The target, an MGMT family protein from Gemmatimonas sp.: MSTRPAHPSTRSTRARSAVAKRDGAPAPHVKTLTDAKGSSYPPGRMLIASPLAVQDELASVPEGRVITAPQLRARLARRFGADYTCPITTGIFLRIVAEAALEEARAGEVPVWRVVSENGALLDKLPGGPERQAARLQAEGVAVVRRRSRWFVDDMEHVAMTG

The starting binder, a 122-residue nanobody: QVQLVESGGGSVQPGGSLRLSCVVSGYTFSTFWTGWFRQVPGKGLEWVSGIIPETGKTYYADSVKGRFTISQDNAKNTVYLQMNSLKPEDTAMYYCAATRAELFAEELENYWGKGTQVTVSS

In silico complex, binder last:
Amino acid sequence: MSTRPAHPSTRSTRARSAVAKRDGAPAPHVKTLTDAKGSSYPPGRMLIASPLAVQDELASVPEGRVITAPQLRARLARRFGADYTCPITTGIFLRIVAEAALEEARAGEVPVWRVVSENGALLDKLPGGPERQAARLQAEGVAVVRRRSRWFVDDMEHVAMTG
Amino acid sequence: QVQLVESGGGSVQPGGSLRLSCVVSGYTFSTFWTGWFRQVPGKGLEWVSGIIPETGKTYYADSVKGRFTISQDNAKNTVYLQMNSLKPEDTAMYYCAATRAELFAEELENYWGKGTQVTVSS
């Protein structure tokens, strides 16, 4: 009779939990792209950030302000000496940050809800959904409005991060 | 629905100038990179220039450096290509292209205009 020891740490797929992905991700690094021919990516030095780098950058977004995905990428690129930041991996890392915060019961402490699209649209695919994001922004004094079927920050000029 | 519309093409003599415009409509959110490509009939596409809106960084093919300048007016969702010191070998169909980077997307989306003809001849 074959028996496996059963204890919580060995029966789970937690090796792929968001916390494990966040903490185990490679450090940020820069790739040099020399050819834009037929490519969706421009030439230059592209940052591949990390979940921790994204989390750290979000910590700089104060209550009552929002950061757009392009602003987040631009700030990361400046911090790490790159020309731009990969938009695909930035989204992956942001999701990992959001999910890790939920796993740790720290969703209220890691301000992923302050990230919006370039035009101020709230994020339909953010863990917790755009209605929760809207409520959190409203609680911080950020005006949001519903247009058609999406939520938007009402006054991006006043609440968006600068520089 | 995203659309890119080029304008500003035409015929000029060698040494002349043209300014191309690309107006992006239908969706401007999360644009990652906008650029210009050109094609001579019977040849492949050649990348010419590009700009990253989030940083303002600009890029040029060696064949056009010093002669062409890419710029943007985000209020008008427009990208420009100022082409100076034009040569017969610059004769081509010029296409505007944009790459959309929606947050949480699994891949980039590429959009192309229909093109505008530039002809440089005596």
């Amino acid at each position: 009779m074959s028996t496996r020891p059963a204890h919580p740490s060995t029966r789970s797929t937690r090796a792929r939990s968001a916390v494990a992905k966040r903490d185990g991700a490679p450090a940020p690094h820069v790739k040099t792209l020399t050819d834009a021919k037929g490519s969706s990516y421009p030439p230059g030095r592209m940052l591949i950030a990390s979940p921790l780098a994204v989390q750290d950058e979000l910590a700089s977004v104060p209550e009552g302000r929002v950061i757009t995905a392009p602003q987040l990428r631009a700030r990361l690129a400046r911090r790490f000496g790159a020309d731009y930041t990969c938009p695909i991996t930035t989204g992956i890392f942001l999701r990992i940050v959001a999910e890790a915060a939920l796993e740790e019961a720290r969703a209220g402490e890691v301000p992923v809800w302050r990230v919006v699209s370039e035009n101020g649209a709230l994020l339909d695919k953010l863990p917790g959904g755009p209605e929760r994001q809207a409520a959190r922004l409203q609680a911080e004094g950020v005006a949001v409005v519903r247009r058609r079927s999406r939520w938007f920050v009402d006054d991006m000029e006043h609440v968006a991060m600068t520089g | 629905q995203v659309q890119l519309v080029e304008s500003g093409g035409g015929s000029v003599q060698p040494g002349g100038s043209l300014r191309l415009s690309c107006v992006v409509s239908g969706y401007t959110f999360s644009t990652f990179w906008t650029g210009w490509f050109r094609q001579v009939p019977g040849k492949g596409l050649e990348w010419v220039s590009g700009i990253i809106p989030e940083t303002g960084k600009t890029y040029y093919a060696d064949s056009v450096k010093g002669r062409f300048t890419i710029s943007q007016d985000n209020a008008k969702n427009t990208v420009y290509l100022q082409m100076n010191s034009l040569k017969p070998e610059d004769t081509a169909m010029y296409y505007c292209a944009a790459t959309r980077a929606e947050l949480f997307a699994e891949e980039l989306e590429n959009y192309w205009g229909k093109g505008t003809q530039v002809t440089v001849s005596s």

The site combines helices with neighbouring loops. At the outset, the binder's third complementarity-determining loop (CDR3) sets Leu103 and Phe104 against a largely nonpolar patch around target Ala69, Gly91, Leu94 and Leu123. Aromatic binder residues gather around target Pro42 and Pro43, while CDR2 forms salt bridges with target Arg73 and Asp83.

All structures and binding changes described here are computed by a model, and none is measured. Residues are numbered sequentially along each chain, without an antibody numbering scheme, and every mutation is in the binder.

## Variant 1

For Phe29→Leu, Thr55→Ala, Leu103→Glu and Glu106→Gly, predicted affinity falls far below that of the starting design, which is retained. No reliable pose emerges, so only the old contacts offer clues. Leu103 rests against target Ala69, Leu94 and Leu123, and Thr55 against target Ala74, while Phe29 and Glu106 are peripheral. Burying a carboxylate among nonpolar groups is costly, making Glu103 the likeliest cause among the four.

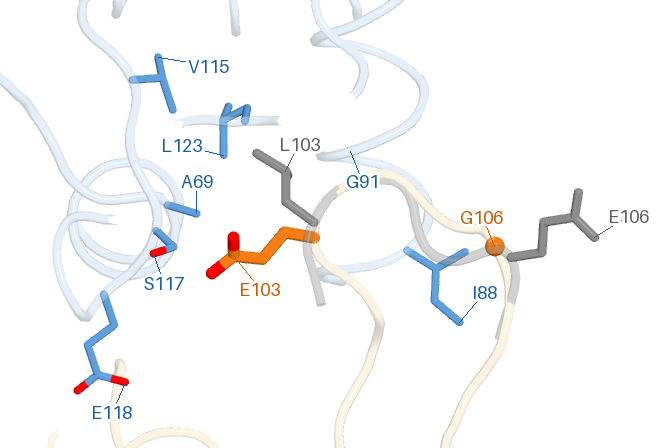
Leu103→Glu and Glu106→Gly near target Ala69, Ile88 and Leu123, with old side chains gray, new ones orange and target residues blue. These views use one predicted model apiece and draw its polar contacts as dashes; the text follows the consensus of the predictions, so the two can differ.

## Variant 2

With Phe29→Tyr and Ala101→Ser, modelled binding deteriorates, and the starting design stays. Phe29 grazes target Glu118 and Asn119, whereas Tyr29 finds no lasting partner. Ser101 lies against target Pro87 just as alanine does. Its hydroxyl may give up water without gaining a hydrogen bond, but these small contact changes do not settle the cause.

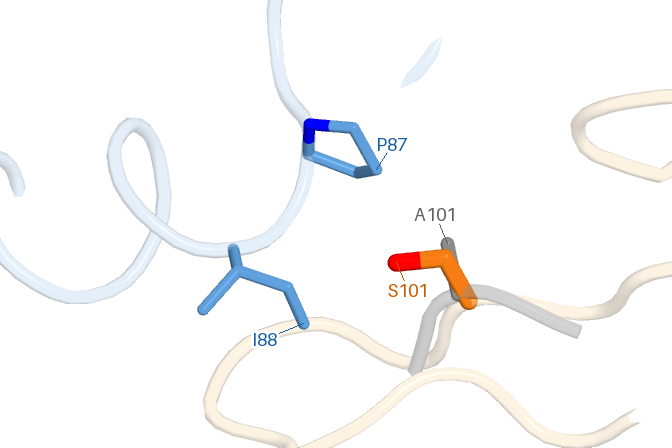
Ala101→Ser beside target Pro87 and Ile88.

## Variant 3

The variant carrying Phe32→Asp, Lys57→His, Thr99→Gln and Leu103→Ile is predicted to bind more tightly than the starting design, and all four mutations carry forward.

Asp32 gives up the phenyl ring's contacts with target Tyr41, Pro42, Tyr84 and Pro87 for a salt bridge to target Arg73. His57 replaces lysine's salt bridge to target Asp83 with a hydrogen bond and packing. Where Thr99 only brushes target Ser40, the longer Gln99 hydrogen-bonds to that residue's backbone and reaches target Pro42. Ile103 keeps target Ala69 and Leu123 while exchanging Leu94 for Gly91. The new polar pairings plausibly outweigh the lost aromatic packing, though no single mutation can be credited.

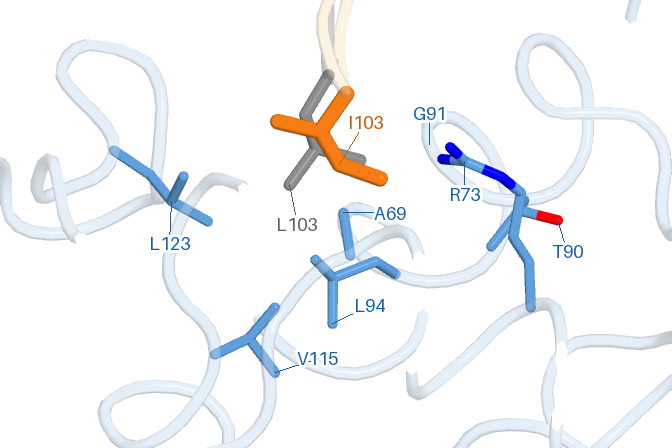
Leu103→Ile among target Ala69, Gly91, Leu94 and Leu123.

## Variant 4

For Phe29→Tyr and Leu108→Pro, computed affinity improves on the best design so far, and both are kept. Phe29 has no stable contact in the parent, but Tyr29 lies against target Glu118 and Asn119. Pro108 retains leucine's contact with target Tyr41 and shifts from target Pro87 to Ile88; its ring may also stiffen CDR3. Since Tyr29 also appears in the poorer variant 2, any benefit from it seems to depend on its surroundings.

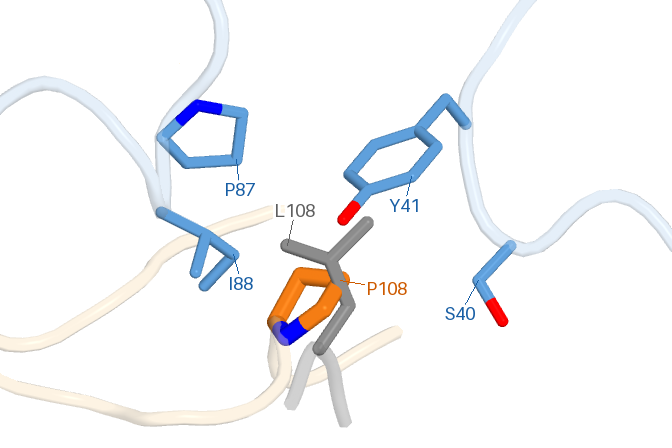
Leu108→Pro near target Tyr41, Pro87 and Ile88.

## Variant 5

With Tyr29→Val and Ala105→Gly, predicted binding deteriorates sharply against the best design so far, and neither is kept. The complex cannot be placed with confidence. Valine may be too short to reproduce tyrosine's packing on target Glu118 and Asn119. Ala105 only skims target Ile88, so any harm from glycine may come from loosening the loop beside binder Ile103 and Phe104.

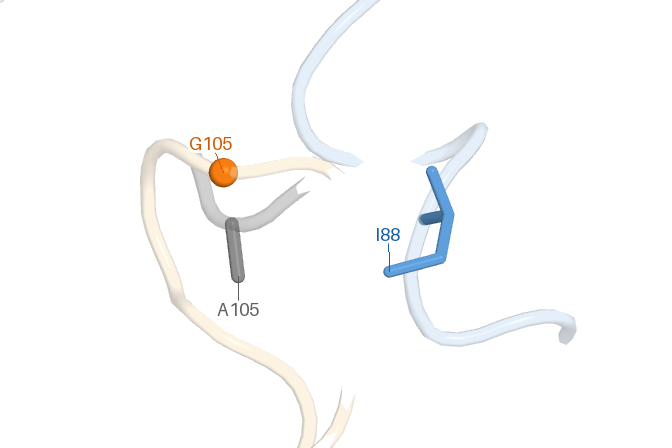
Ala105→Gly near target Ile88, with the variant laid onto the earlier design's pose.

## Variant 6

The variant carrying Tyr27→Lys, His57→Asn, Arg100→Tyr and Ile103→Phe is expected to bind far less tightly than the best design so far and is dropped.

Target Glu118 loses both its hydrogen bond from Tyr27 and its salt bridge with Arg100, although Tyr100 packs against it and bonds to its backbone. Asn57 scarcely reaches target Asp83, histidine's partner. Phe103 finds additional neighbours in target Thr68, Leu72 and Val115 but lacks the backbone hydrogen bond that Ile103 now makes with target Gly91. The added packing apparently cannot repay these polar losses.

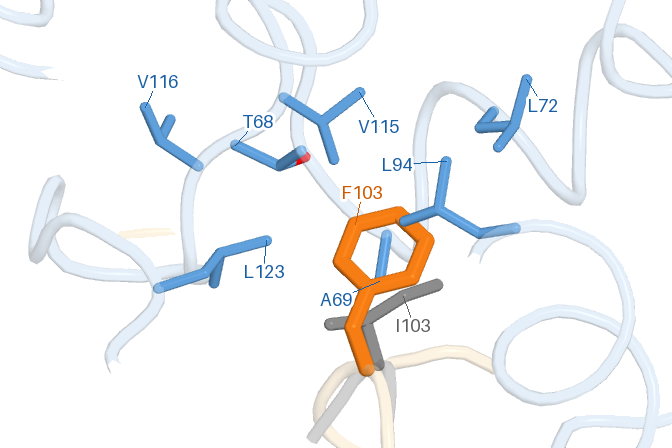
Ile103→Phe among target Thr68, Ala69, Leu72, Leu94 and Val115.

## Variant 7

For Thr55→Val and Ile103→Asn, predicted affinity declines steeply, leaving the best design so far in place. No dependable pose is found. Valine is close in size to Thr55, which touches target Ala74. Asparagine is the larger chemical departure, bringing an amide where isoleucine nestles among target Ala69, Thr90, Gly91, Leu94 and Leu123. As in variant 1, polarity at this position is the suspected problem.

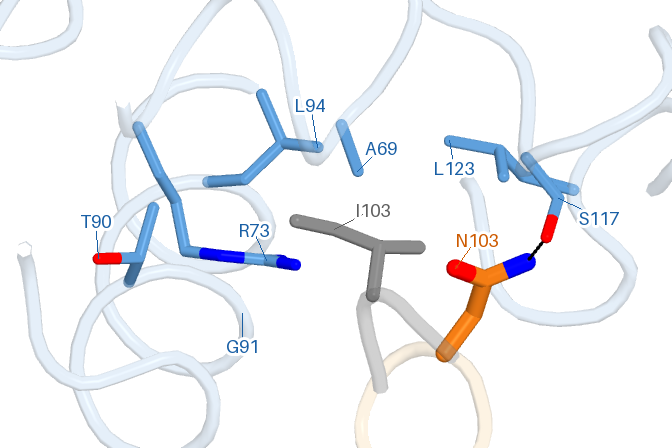
Ile103→Asn near target Ala69, Gly91, Leu94 and Leu123.

## Variant 8

With Asp32→Gly and Ile103→Phe, modelled binding is much weaker than in the best design so far, and both are discarded. The new pose is uncertain. Glycine cannot supply aspartate's salt bridge to target Arg73 or its side-chain packing on target Pro70, and phenylalanine may crowd the space that isoleucine fills beside target Gly91. Both Phe103 variants also remove a salt bridge, so the ring's own cost is unresolved.

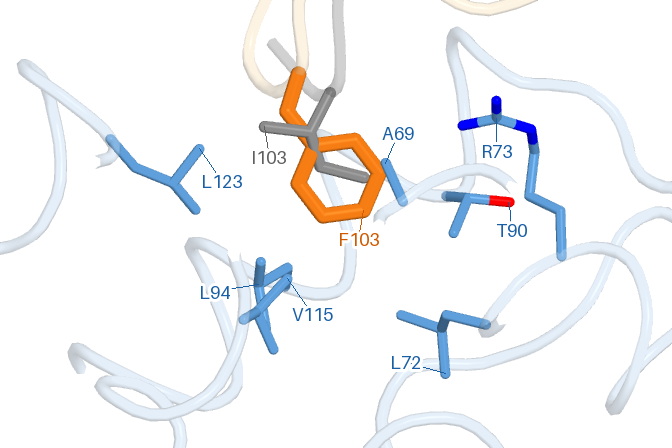
Ile103→Phe near target Ala69, Leu72, Arg73 and Leu94.

## Variant 9

The Glu54→Met and Thr55→Tyr variant is predicted to bind far less tightly than the best design so far and is set aside. Both positions keep their neighbours: target Pro70, Gln71 and Ala74 for the first, and Ala74 for the second. Local contacts therefore do not explain the drop. Elsewhere, binder Phe37 leaves target Pro43 and binder Pro108 leaves target Tyr41, suggesting that the nanobody sits differently.

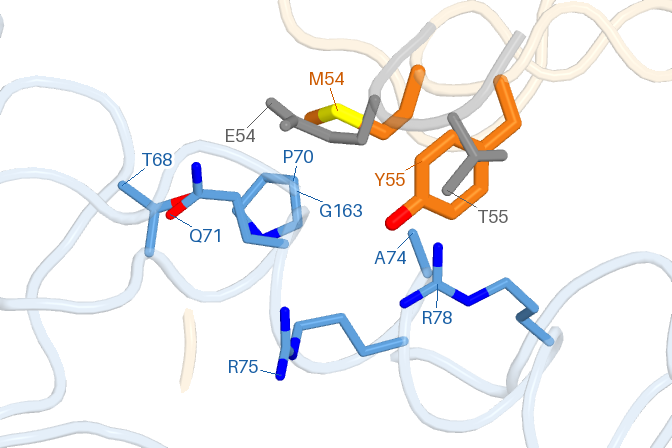
Glu54→Met and Thr55→Tyr near target Pro70, Gln71, Ala74 and Arg78.

## Variant 10

For Tyr29→Gln and Tyr59→Arg, computed affinity drops far below the best design so far, and both tyrosines stay. Gln29 preserves the packing on target Glu118 and Asn119 and adds a hydrogen bond to the former's backbone. Arg59 gains a salt bridge with target Asp83 but forfeits tyrosine's packing on target Pro43 and Gly44 and its bond to the Pro43 backbone. A charge pair, probably exposed to water, seems a poor replacement for those contacts.

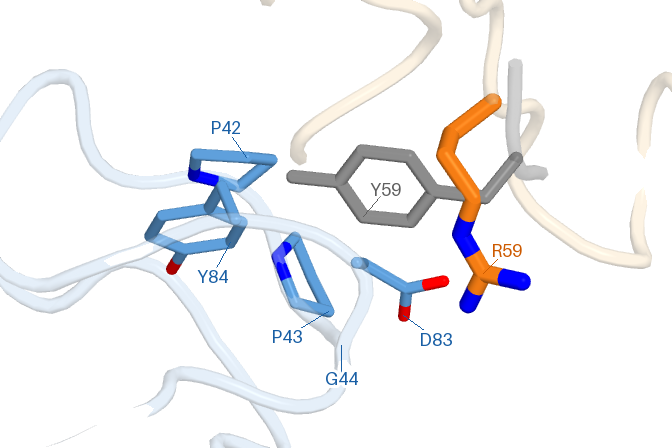
Tyr59→Arg near target Pro43, Gly44 and Asp83.

## Variant 11

With Tyr27→His and Glu107→Ser, predicted binding holds about steady, and the best design so far is unchanged. His27 loses tyrosine's hydrogen bond to target Glu118, while Ser107, like glutamate, merely grazes target Ile88. Neither that bond nor the charge at binder position 107 appears essential, although a new contact between binder Phe37 and target Ala36 could mask a loss.

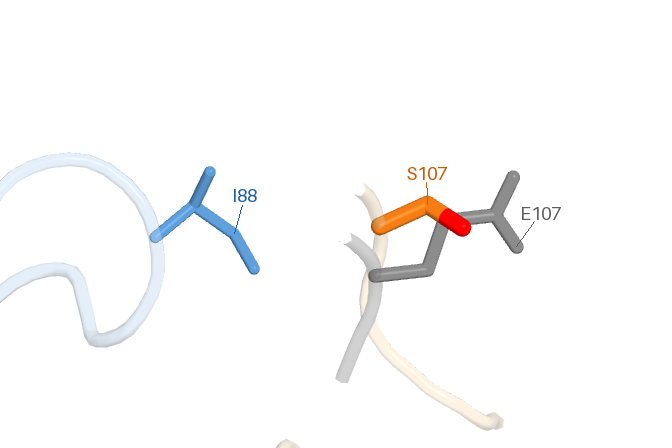
Glu107→Ser beside target Ile88.

## Variant 12

The Tyr29→Trp and Ile52→Arg variant is modelled as binding much less tightly than the best design so far and is not kept. Trp29 loses tyrosine's hold on target Glu118 and Asn119. Arg52 hydrogen-bonds to target Tyr84 and still packs there, but gives up isoleucine's contact with target Asp83. Binder Tyr59 also loses its bond to the target Pro43 backbone, so the larger side chains may disturb contacts beyond their own.

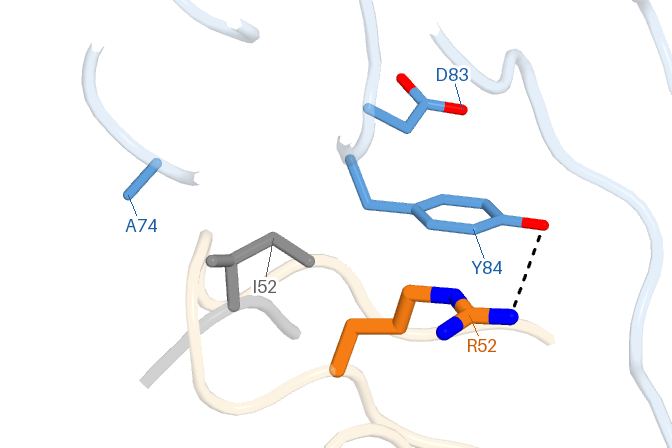
Ile52→Arg near target Ala74, Asp83 and Tyr84.

## Variant 13

For Glu107→Asp and Pro108→Thr, expected affinity shows a large decline, and the best design so far stands. Little changes locally: Asp107 remains at the fringe of target Ile88, and Thr108 keeps proline's contacts with target Tyr41 and Ile88. Yet binder Tyr59 loses both its packing and its hydrogen bond at target Pro43. Releasing proline's backbone constraint may shift the binder, though the contacts cannot establish this.

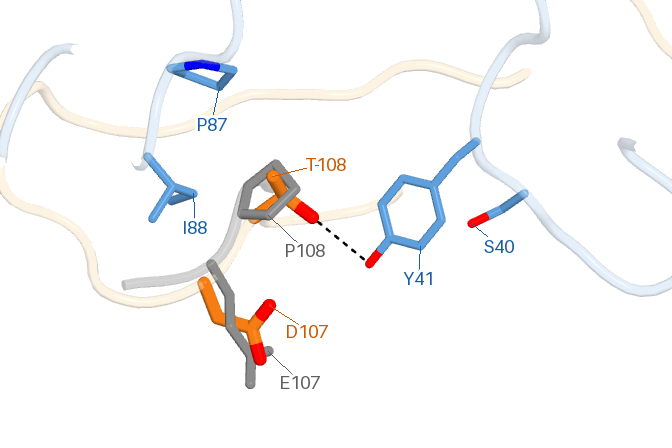
Glu107→Asp and Pro108→Thr near target Tyr41, Pro87 and Ile88.

## Variant 14

With Tyr59→Trp and Glu102→Asp, predicted binding improves over the best design so far, and both carry forward.

Tryptophan, like tyrosine, combines an aromatic face with a hydrogen-bond donor. Trp59 keeps the bond to the target Pro43 backbone and the contact with target Asp83, trading packing on target Pro43 and Gly44 for Tyr84. The shorter Asp102 retains glutamate's hydrogen bond to target Ser117, adds packing on target Ser117 and Glu118, and bonds to the latter's backbone. Its charge remains close to the like charge of target Glu118. Either mutation, or both, may refine the fit while preserving the existing chemistry.

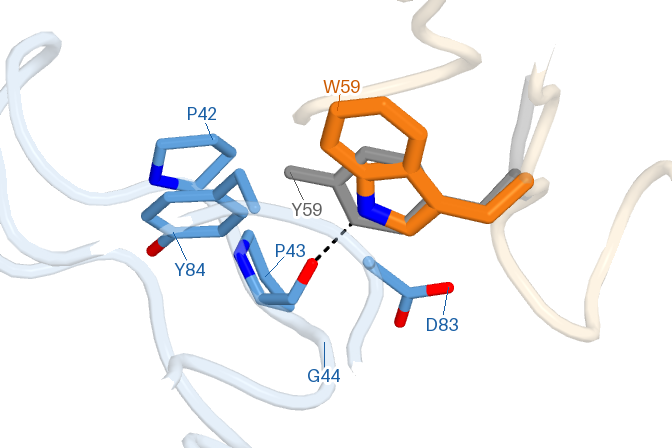
Tyr59→Trp near target Pro43, Asp83 and Tyr84.

## Variant 15

The Ala105→Phe and Pro108→Tyr variant is predicted to bind less tightly than the best design so far and is dropped. Phe105 packs against target Pro87 and Ile88, where alanine hardly reaches the latter. Tyr108 meets target Ser40 in place of proline's current partner, target Pro87. Binder Glu106 gains a salt bridge to target Lys125, but binder Asp102 loses its bond to target Ser117 and binder Ala101 leaves target Pro87. Rearranging CDR3 may cost more than the new contacts return.

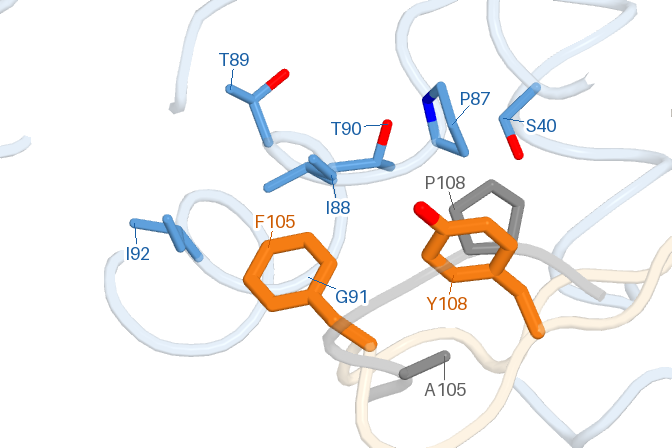
Ala105→Phe and Pro108→Tyr near target Ser40, Pro87 and Ile88.

## Variant 16

For Tyr29→Asn and Glu107→Met, computed affinity shows no clear departure from the best design so far, and neither is adopted. Tyr29 now packs against target Asn119 and Met156, which Asn29 only brushes. Met107 stays as marginal to target Ile88 as glutamate is. The aromatic contact at binder position 29 thus seems dispensable in this setting.

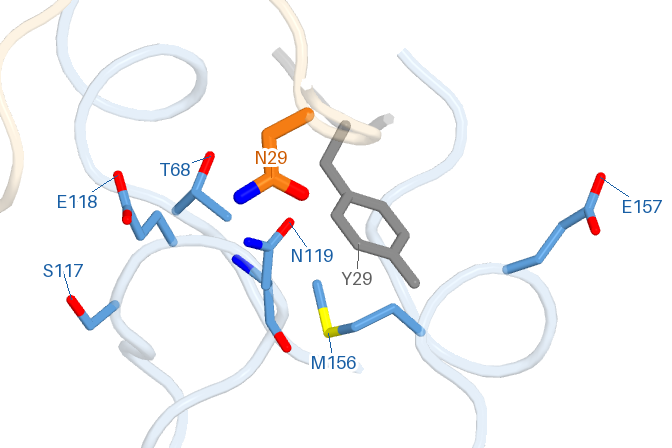
Tyr29→Asn near target Glu118, Asn119 and Met156.

## Variant 17

With Ala101→Ser and Phe104→Tyr, modelled binding stays roughly level with the best design so far, which is retained. Ser101 keeps alanine's contacts with target Arg73 and Pro87 and, unlike in variant 2, adds a hydrogen bond to the Pro87 backbone. Tyr104 holds target Leu123 and Lys125 but loses phenylalanine's packing on target Gly91 and Arg95. The gain and loss may cancel, or both may be small.

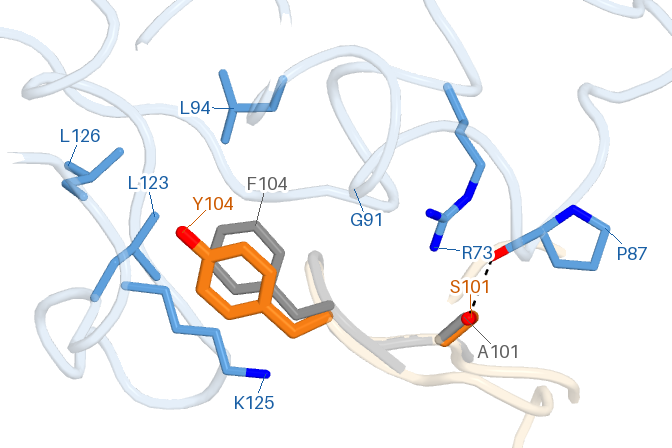
Ala101→Ser and Phe104→Tyr near target Pro87, Gly91, Leu123 and Lys125.

## The resulting design

The best design overall is variant 14, predicted to bind far better than the start and modelled with a confident interface. It carries Phe29→Tyr, Phe32→Asp, Lys57→His, Tyr59→Trp, Thr99→Gln, Glu102→Asp, Leu103→Ile and Leu108→Pro.

Its sequence: QVQLVESGGGSVQPGGSLRLSCVVSGYTYSTDWTGWFRQVPGKGLEWVSGIIPETGHTWYADSVKGRFTISQDNAKNTVYLQMNSLKPEDTAMYYCAAQRADIFAEEPENYWGKGTQVTVSS

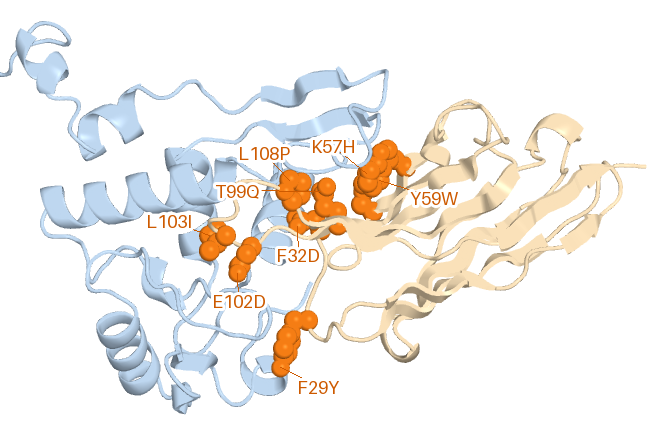
The final complex, with the target pale blue, the binder pale orange and side chains that differ from the start as orange spheres.

## What the target asks of a binder

Every variant combines mutations, so preferences at single positions are inferences. The predictions favor an aliphatic residue at binder position 103, with isoleucine fitting among target Ala69, Leu94, Val115 and Leu123 and bonding through its backbone to target Gly91. They also favor an aromatic ring at 104 against target Leu123 and Lys125, and proline at 108, perhaps to shape CDR3. Binder position 59 suits an aromatic donor that reaches the target Pro43 backbone; every variant seen to lose that hydrogen bond fares far worse.

Around these anchors, the predictions favor matched polar groups: Asp32 with target Arg73, His57 with target Asp83, Gln99 with the backbone of target Ser40, and Asp102 with target Ser117. Binder positions 27, 29 and 107 tolerate some substitutions.

The predictions argue against charge, polarity and possibly aromatic bulk at binder position 103, arginine at 52 or 59, glycine at 32 or 105, methionine at 54 together with tyrosine at 55, and replacement of Pro108. Here an added salt bridge or extra packing often fails to help when established hydrogen bonds are lost with it.